Interviewer: We start with a 63-residue minibinder against beta-hydroxyacyl-ACP dehydratase from Flavobacteriales.

The target sequence is: MTTSKKIPAVDLIPQKEPFVFVDHVFDFTDKMFKSTFEVPENHVFVEDGELLKAGFVEVVAQSLAAGLTFFNKDESPKIGFIGEVKGFKINGKAKVKDVLDVAVEVQNEVFNVLIISGKISIQGNLIAEGLLKLVIQDQ

The starting binder is: MEKMTFEEARDRLKNGRTSFLEFVLEVLEKGPKNAREIISEALGLDYEIVDEMIRVLRRALGQ

A model of the two together, with the target as the first chain:
């Protein structure tokens, strides 16, 4: 049995504290990967012991960025732009010390546009999900 | 929390709009009267979420 290799996201994303929203990425398939984010006590997007709704959205965005960077690390450099979010829905709360389990899946790709689903769960309970449109360009 | 400049915030958010916060920071730096509406329309995010992003970034900037 092999254990899942967890890769520190700080090595894969350009964002730095206090604006980091992803800890590790792992479990890569051809169209899917996972990440985790433990809600820190002193995060700038934590208020009254809870992660703000904007924090859930950024968790997905940065998880996507980290995973795509790792997924393409042996290819030509690519720059992605998140163009818009479709129907992001938040049905739960995340408190300090909660671990967000994120699943990112490429739903469709047409030319340089990816449609990507992001889903956030805490202890197996889905609390947020949405679709993101990502435009990738080679350079 | 100690204030930071727009340049410092940008350096900590930098790279190609794979962060919604980088776009929000760019809009706030230009200072349009309708920042919330511009950001919400561009990113497809509800006003509540956009307002949270603006509030936190302004707090970090000391504004």

How does it sit?

Designer: All structures and outcomes here are computed, not measured. Binder helix 1 lies against the target's Lys16 to Phe19 loop, helix 2 begins beside target Glu58 and Ala61, and helix 4 runs over target Val44, Phe45 and Ala54. Salt bridges reach target Lys16, Glu47 and Lys53. Each trial is compared with the incumbent, the best design so far.

Interviewer: Take p.Leu43Gly, in helix 3. The leucine makes a backbone hydrogen bond with target Val85.

Designer: The prediction is essentially unchanged, so the incumbent stays. Glycine keeps that bond, which needs no side chain.

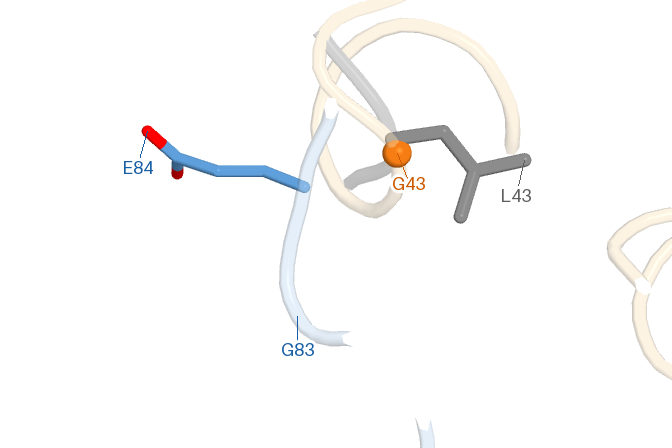
Binder p.Leu43Gly near target Gly83 and Glu84, with the old side chain gray, the new residue orange and the target blue. Here and below, any dashes link polar atoms that lie close in one sampled model; the text counts only contacts that most of the models share.

Interviewer: What about p.Val56Thr + p.Arg59Leu, in helix 4? The valine touches target Val44 and Phe45; the arginine pairs with target Glu47.

Designer: The pair is predicted to bind worse. Threonine keeps the contacts but brings a hydroxyl to a greasy patch, while leucine gives up the salt bridge. Either could be responsible.

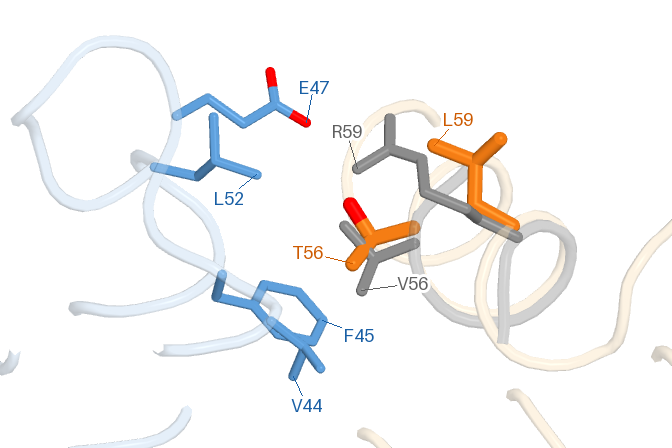
Binder p.Val56Thr + p.Arg59Leu with target Val44, Phe45, Glu47 and Leu52.

Interviewer: And p.Ser19Phe + p.Leu21His? The loop serine hydrogen-bonds to target Glu58; the helix 2 leucine rests on target Phe21, Phe45 and Glu58.

Designer: The predicted effect is negative. The binder shifts, its phenylalanine reaching target Pro14, Gln15 and Ala65. Histidine bonds to Glu58 but leaves Phe21 and Phe45. The new contacts may not repay the loss of that aromatic packing and the serine's bond.

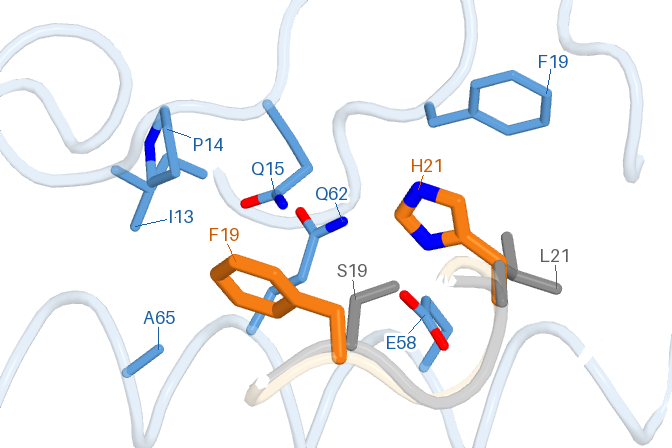
Binder p.Ser19Phe + p.Leu21His with target Pro14, Gln15, Phe19, Glu58 and Ala65.

Interviewer: Consider p.Asn15Ser + p.Ala60Ile. The loop asparagine touches target Pro14; the helix 4 alanine has no stable contact.

Designer: This comes out ahead in the prediction and becomes the incumbent. Serine only grazes target Pro14 and Gln15, while isoleucine reaches target Phe19 and Val44. Binder Ala9 also settles against Phe19. Extra hydrophobic coverage is a plausible reason, though neither substitution is tested alone.

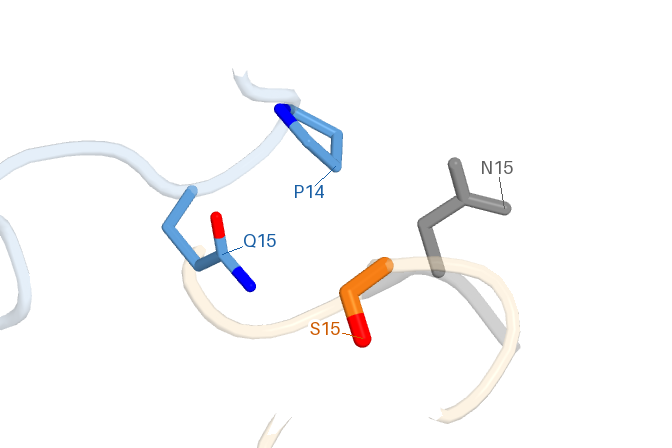
Binder p.Asn15Ser beside target Pro14 and Gln15.

Interviewer: How about p.Gly16Ala + p.Glu48Pro? The loop glycine brushes target Ile79, Gly80 and Phe81; the helix 4 glutamate forms a salt bridge with target Lys53.

Designer: They are predicted to weaken binding greatly. Alanine just skims target Gly80, and proline has no lasting contact. The missing salt bridge could explain it, as could strain in a loop that needs glycine's flexibility.

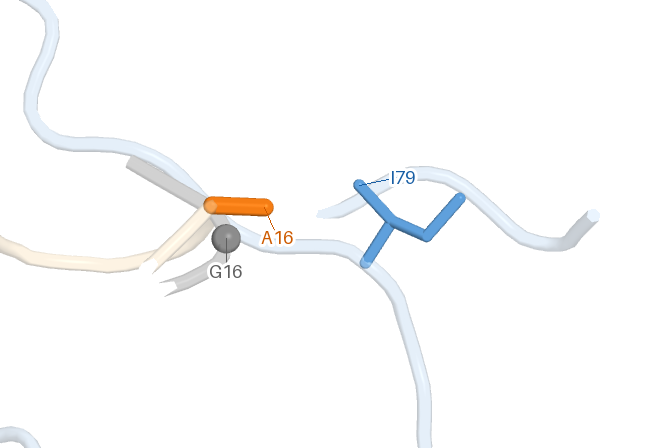
Binder p.Gly16Ala near target Ile79.

Interviewer: Now p.Leu13Met + p.Ile60Val. The helix 1 leucine touches target Phe19; the isoleucine touches both Phe19 and Val44.

Designer: The prediction hardly moves, and binder Ile60 stays. Methionine still meets Phe19, while the shorter valine retains only Val44. Both remain hydrophobic, which may be enough.

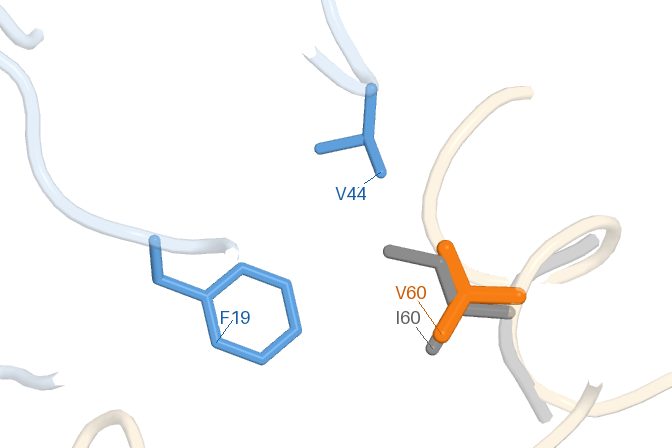
Binder p.Ile60Val with target Phe19 and Val44.

Interviewer: What does p.Glu52Gln do? This helix 4 glutamate lies against target Leu52 and Lys53, hydrogen-bonding to the backbone of Lys53 and Ala54.

Designer: Its predicted effect is neutral. Glutamine loses the packing against Lys53 but preserves the backbone bonds, so the charge seems dispensable.

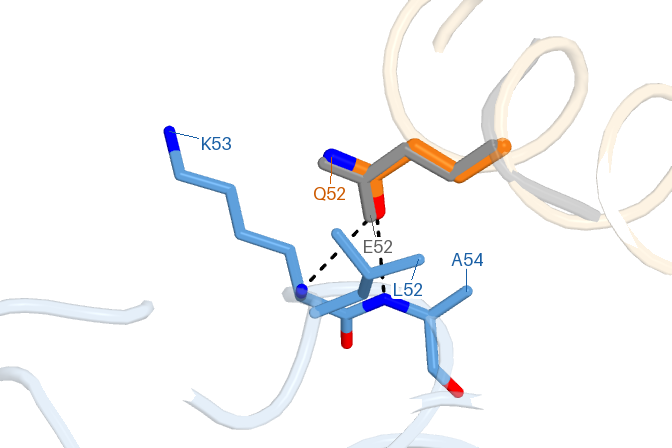
Binder p.Glu52Gln with target Leu52, Lys53 and Ala54.

Interviewer: And p.Leu57Met, where the helix 4 leucine meets target Phe19?

Designer: It is predicted to bind about as well as the incumbent. Methionine, similarly sized and nonpolar, keeps the contact.

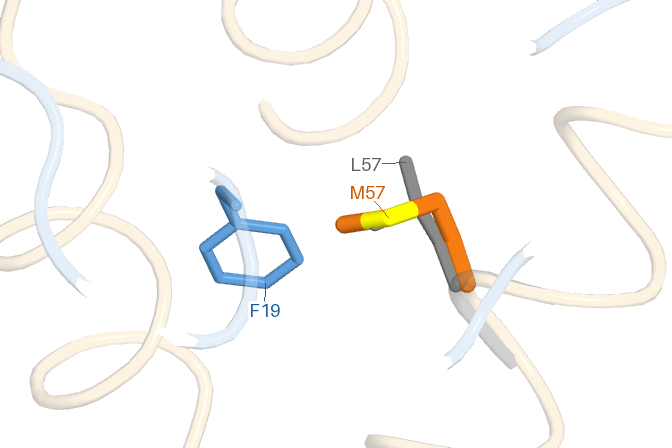
Binder p.Leu57Met beside target Phe19.

Interviewer: Suppose it is combined, as p.Phe20Leu + p.Leu57Met. The phenylalanine opens helix 2, touching target Val57, Ala61, Ile82, Val85 and Leu132, with a backbone bond to Glu58.

Designer: The two designs come out level in the prediction. The new leucine keeps everything except Leu132, and methionine again meets target Phe19. An aromatic ring appears unnecessary at binder position 20.

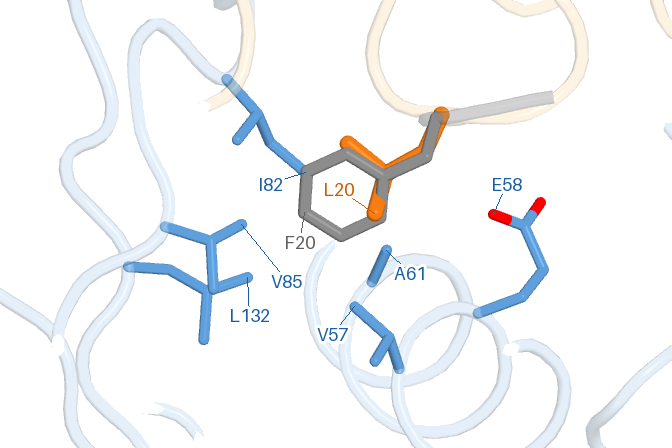
Binder p.Phe20Leu with target Val57, Glu58, Ala61, Ile82, Val85 and Leu132.

Interviewer: Then what about p.Phe20Pro, replacing the same phenylalanine?

Designer: It is predicted to strengthen binding, and joins Ser15 and Ile60 in the incumbent. Proline touches only target Ala61 and Ile82 and, lacking an amide hydrogen, loses the bond to Glu58. The contacts don't explain the gain. Proline often suits a helix's first turn, so it may steady the binder's shape.

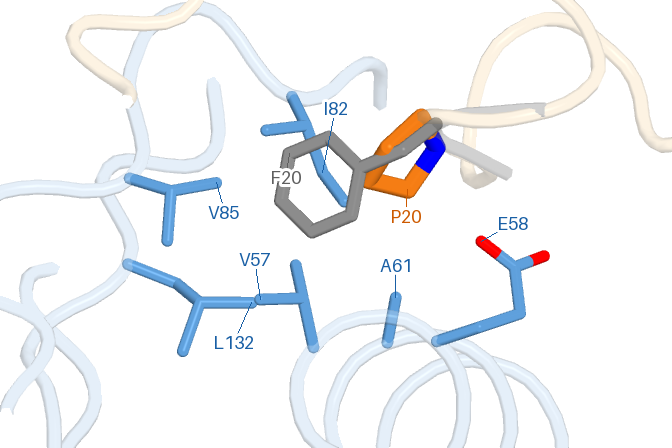
Binder p.Phe20Pro with target Val57, Glu58, Ala61, Ile82, Val85 and Leu132.

Interviewer: Nearby is p.Thr18Ile. This loop threonine lightly contacts target Ala61, Ala65, Gly80 and Ile82.

Designer: That falls far behind in the prediction. Isoleucine merely grazes Ile82. Elsewhere, binder Arg12 loses its backbone bond with target Lys16, and binder Ala9 leaves target Phe19. Perhaps the threonine's smaller size or its hydroxyl helps the loop position helix 1.

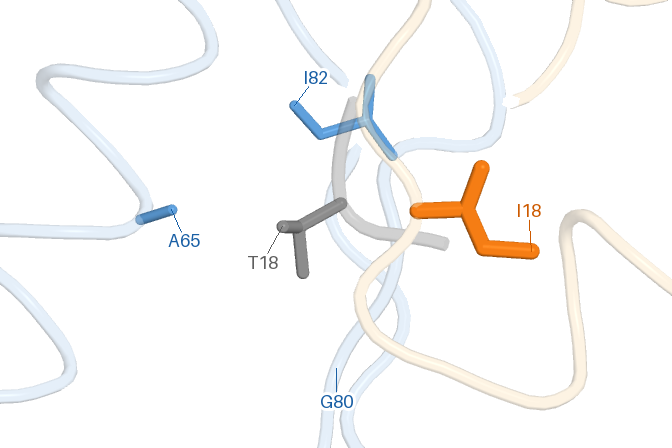
Binder p.Thr18Ile near target Ala65, Gly80 and Ile82.

Interviewer: And p.Asp46Glu, at a loop position with no lasting target contact?

Designer: Predicted binding stays much the same. Glutamate keeps the charge and makes no stable contact either.

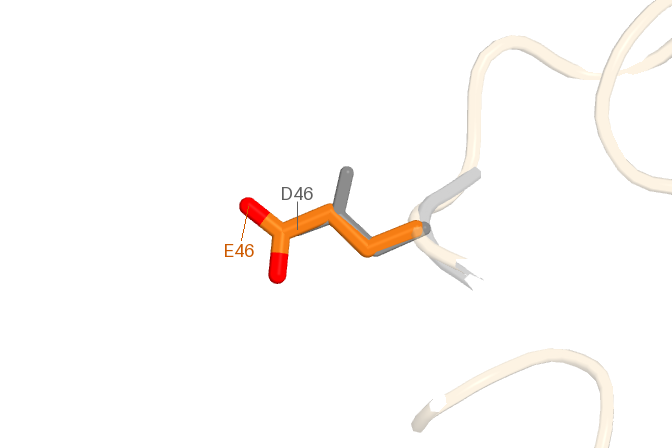
Binder p.Asp46Glu, with no target residue close enough to draw.

Interviewer: Take p.Glu22Tyr + p.Glu52Gln. Glu22, in helix 2, has no regular target partner; Glu52 bonds to the backbone of target Lys53 and Ala54.

Designer: This design is predicted to bind worse. Glutamine keeps those bonds, and tyrosine finds no partner. Since p.Glu52Gln was neutral on an earlier incumbent, suspicion falls on the tyrosine or the combination, but the contacts offer no clear explanation.

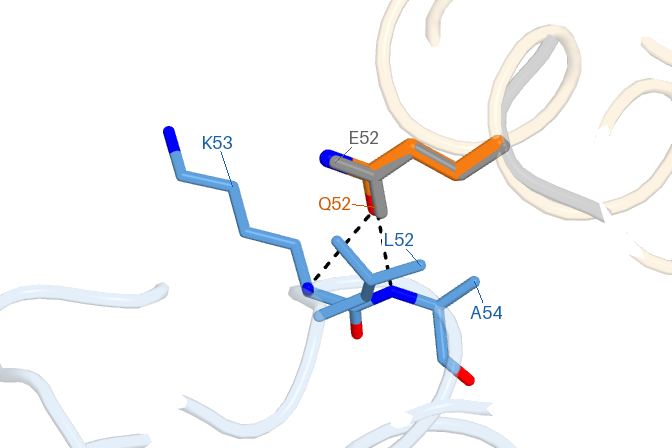
Binder p.Glu52Gln beside target Leu52, Lys53 and Ala54.

Interviewer: In helix 1, what about p.Ala9Ile + p.Arg10Lys? The alanine touches target Phe19; the arginine makes no consistent contact.

Designer: There is no real predicted change. Isoleucine still meets Phe19, and lysine stays off the target. Extra bulk at position 9 seems to fit without adding much.

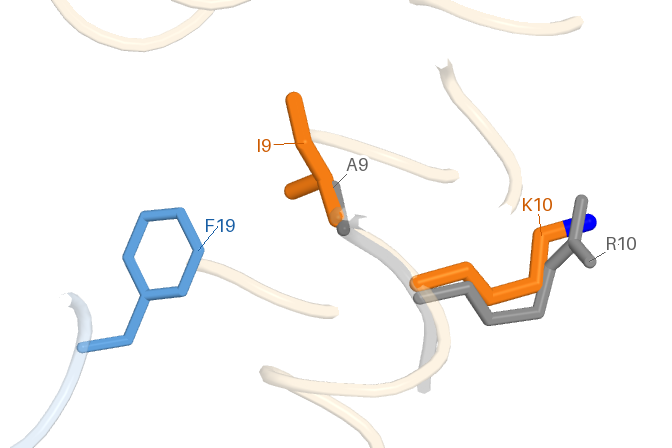
Binder p.Ala9Ile + p.Arg10Lys with target Phe19.

Interviewer: And p.Lys14Met + p.Leu57Ala? The loop lysine brushes target Pro14 and Gln15; the leucine rests on target Phe19.

Designer: The predicted effect is strongly negative. Methionine reaches target Phe81 and Val135, while alanine loses Phe19. Binder Ala9 also leaves Phe19, and binder Arg12 loses its backbone bond to target Lys16. Methionine might draw the loop away, or alanine might leave a cavity; this trial cannot separate them.

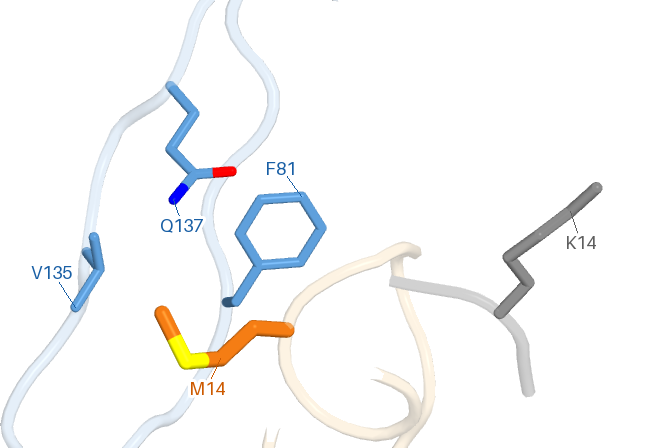
Binder p.Lys14Met near target Phe81, Val135 and Gln137, with the old binder laid onto the new pose.

Interviewer: How does p.Leu21Tyr + p.Leu43Lys fare? Leu21 touches target Phe21, Phe45 and Glu58; Leu43 has its backbone bond with target Val85.

Designer: It is predicted to bind much worse. Tyrosine bonds to target Ala54's backbone but loses Phe21, and lysine loses the Val85 bond. Binder Pro20 also slips off target Ala61. A bulky, polar-tipped ring may fit poorly, though the lysine could equally be responsible.

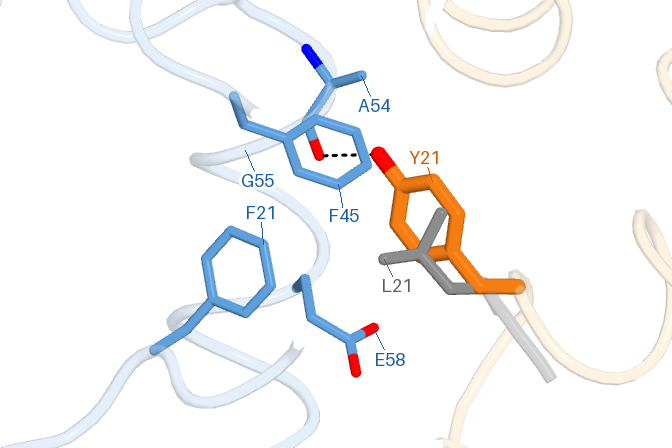
Binder p.Leu21Tyr with target Phe21, Phe45, Ala54 and Glu58.

Interviewer: Consider p.Ala9Ile + p.Leu13Ile, where both original residues touch target Phe19.

Designer: The prediction is about even with the incumbent. Both isoleucines meet Phe19, although binder Leu57 loses it and binder Leu21 loses target Phe21. The Phe19 patch seems to accept different nonpolar shapes.

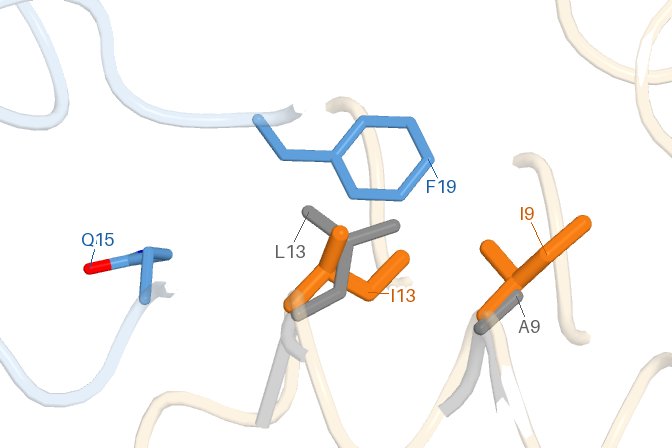
Binder p.Ala9Ile + p.Leu13Ile with target Gln15 and Phe19.

Interviewer: And p.Leu13Met + p.Ala42Ser? The leucine touches target Phe19; the helix 3 alanine skims target Gly83 and Glu84.

Designer: The predicted effect is negligible. Both replacements keep those contacts. Binder Met4 gains Phe19 as binder Leu57 loses it, suggesting that neighbours can share the job of covering that ring.

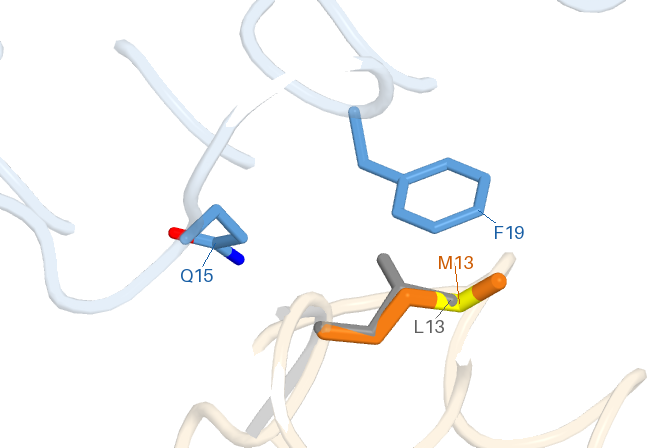
Binder p.Leu13Met with target Gln15 and Phe19.

Interviewer: Which design is best overall?

Designer: The one carrying p.Asn15Ser + p.Phe20Pro + p.Ala60Ile. It is predicted to bind far better than the start, with a confidently modelled interface.

Its sequence is: MEKMTFEEARDRLKSGRTSPLEFVLEVLEKGPKNAREIISEALGLDYEIVDEMIRVLRRILGQ

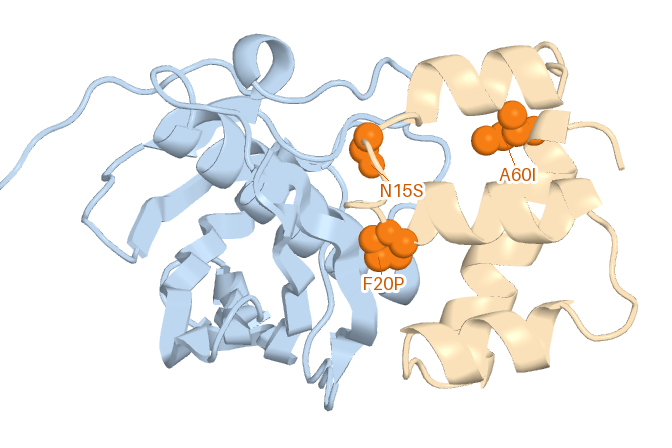
The final complex, with the target pale blue, the binder pale orange and the substituted side chains as orange spheres.

Interviewer: So what does this target want from a binder?

Designer: The predictions favor nonpolar cover for target Phe19, Val44 and Phe45, supplied by binder positions 9, 13, 56, 57 and 60. Several hydrophobic swaps are tolerated there. They also favor proline at binder position 20, against target Ala61 and Ile82, and retaining Leu21 against target Phe21 and Phe45.

Around that core, the favored design pairs binder Asp11 with target Lys16, binder Glu48 with target Lys53, and binder Arg55 and Arg59 with target Glu47. Binder Ser19 hydrogen-bonds to target Glu58, and position 52 can be glutamate or glutamine. Binder residues 12, 17 and 43 bond backbone to backbone with target Lys16, Ile82 and Val85.

The clearest thing to avoid is isoleucine at binder position 18. From paired substitutions, and so less certainly, the predictions discourage removing the salt bridges at binder positions 48 and 59, putting polar rings at 21, shrinking 57 to alanine, and adding bulk at 16 or 19.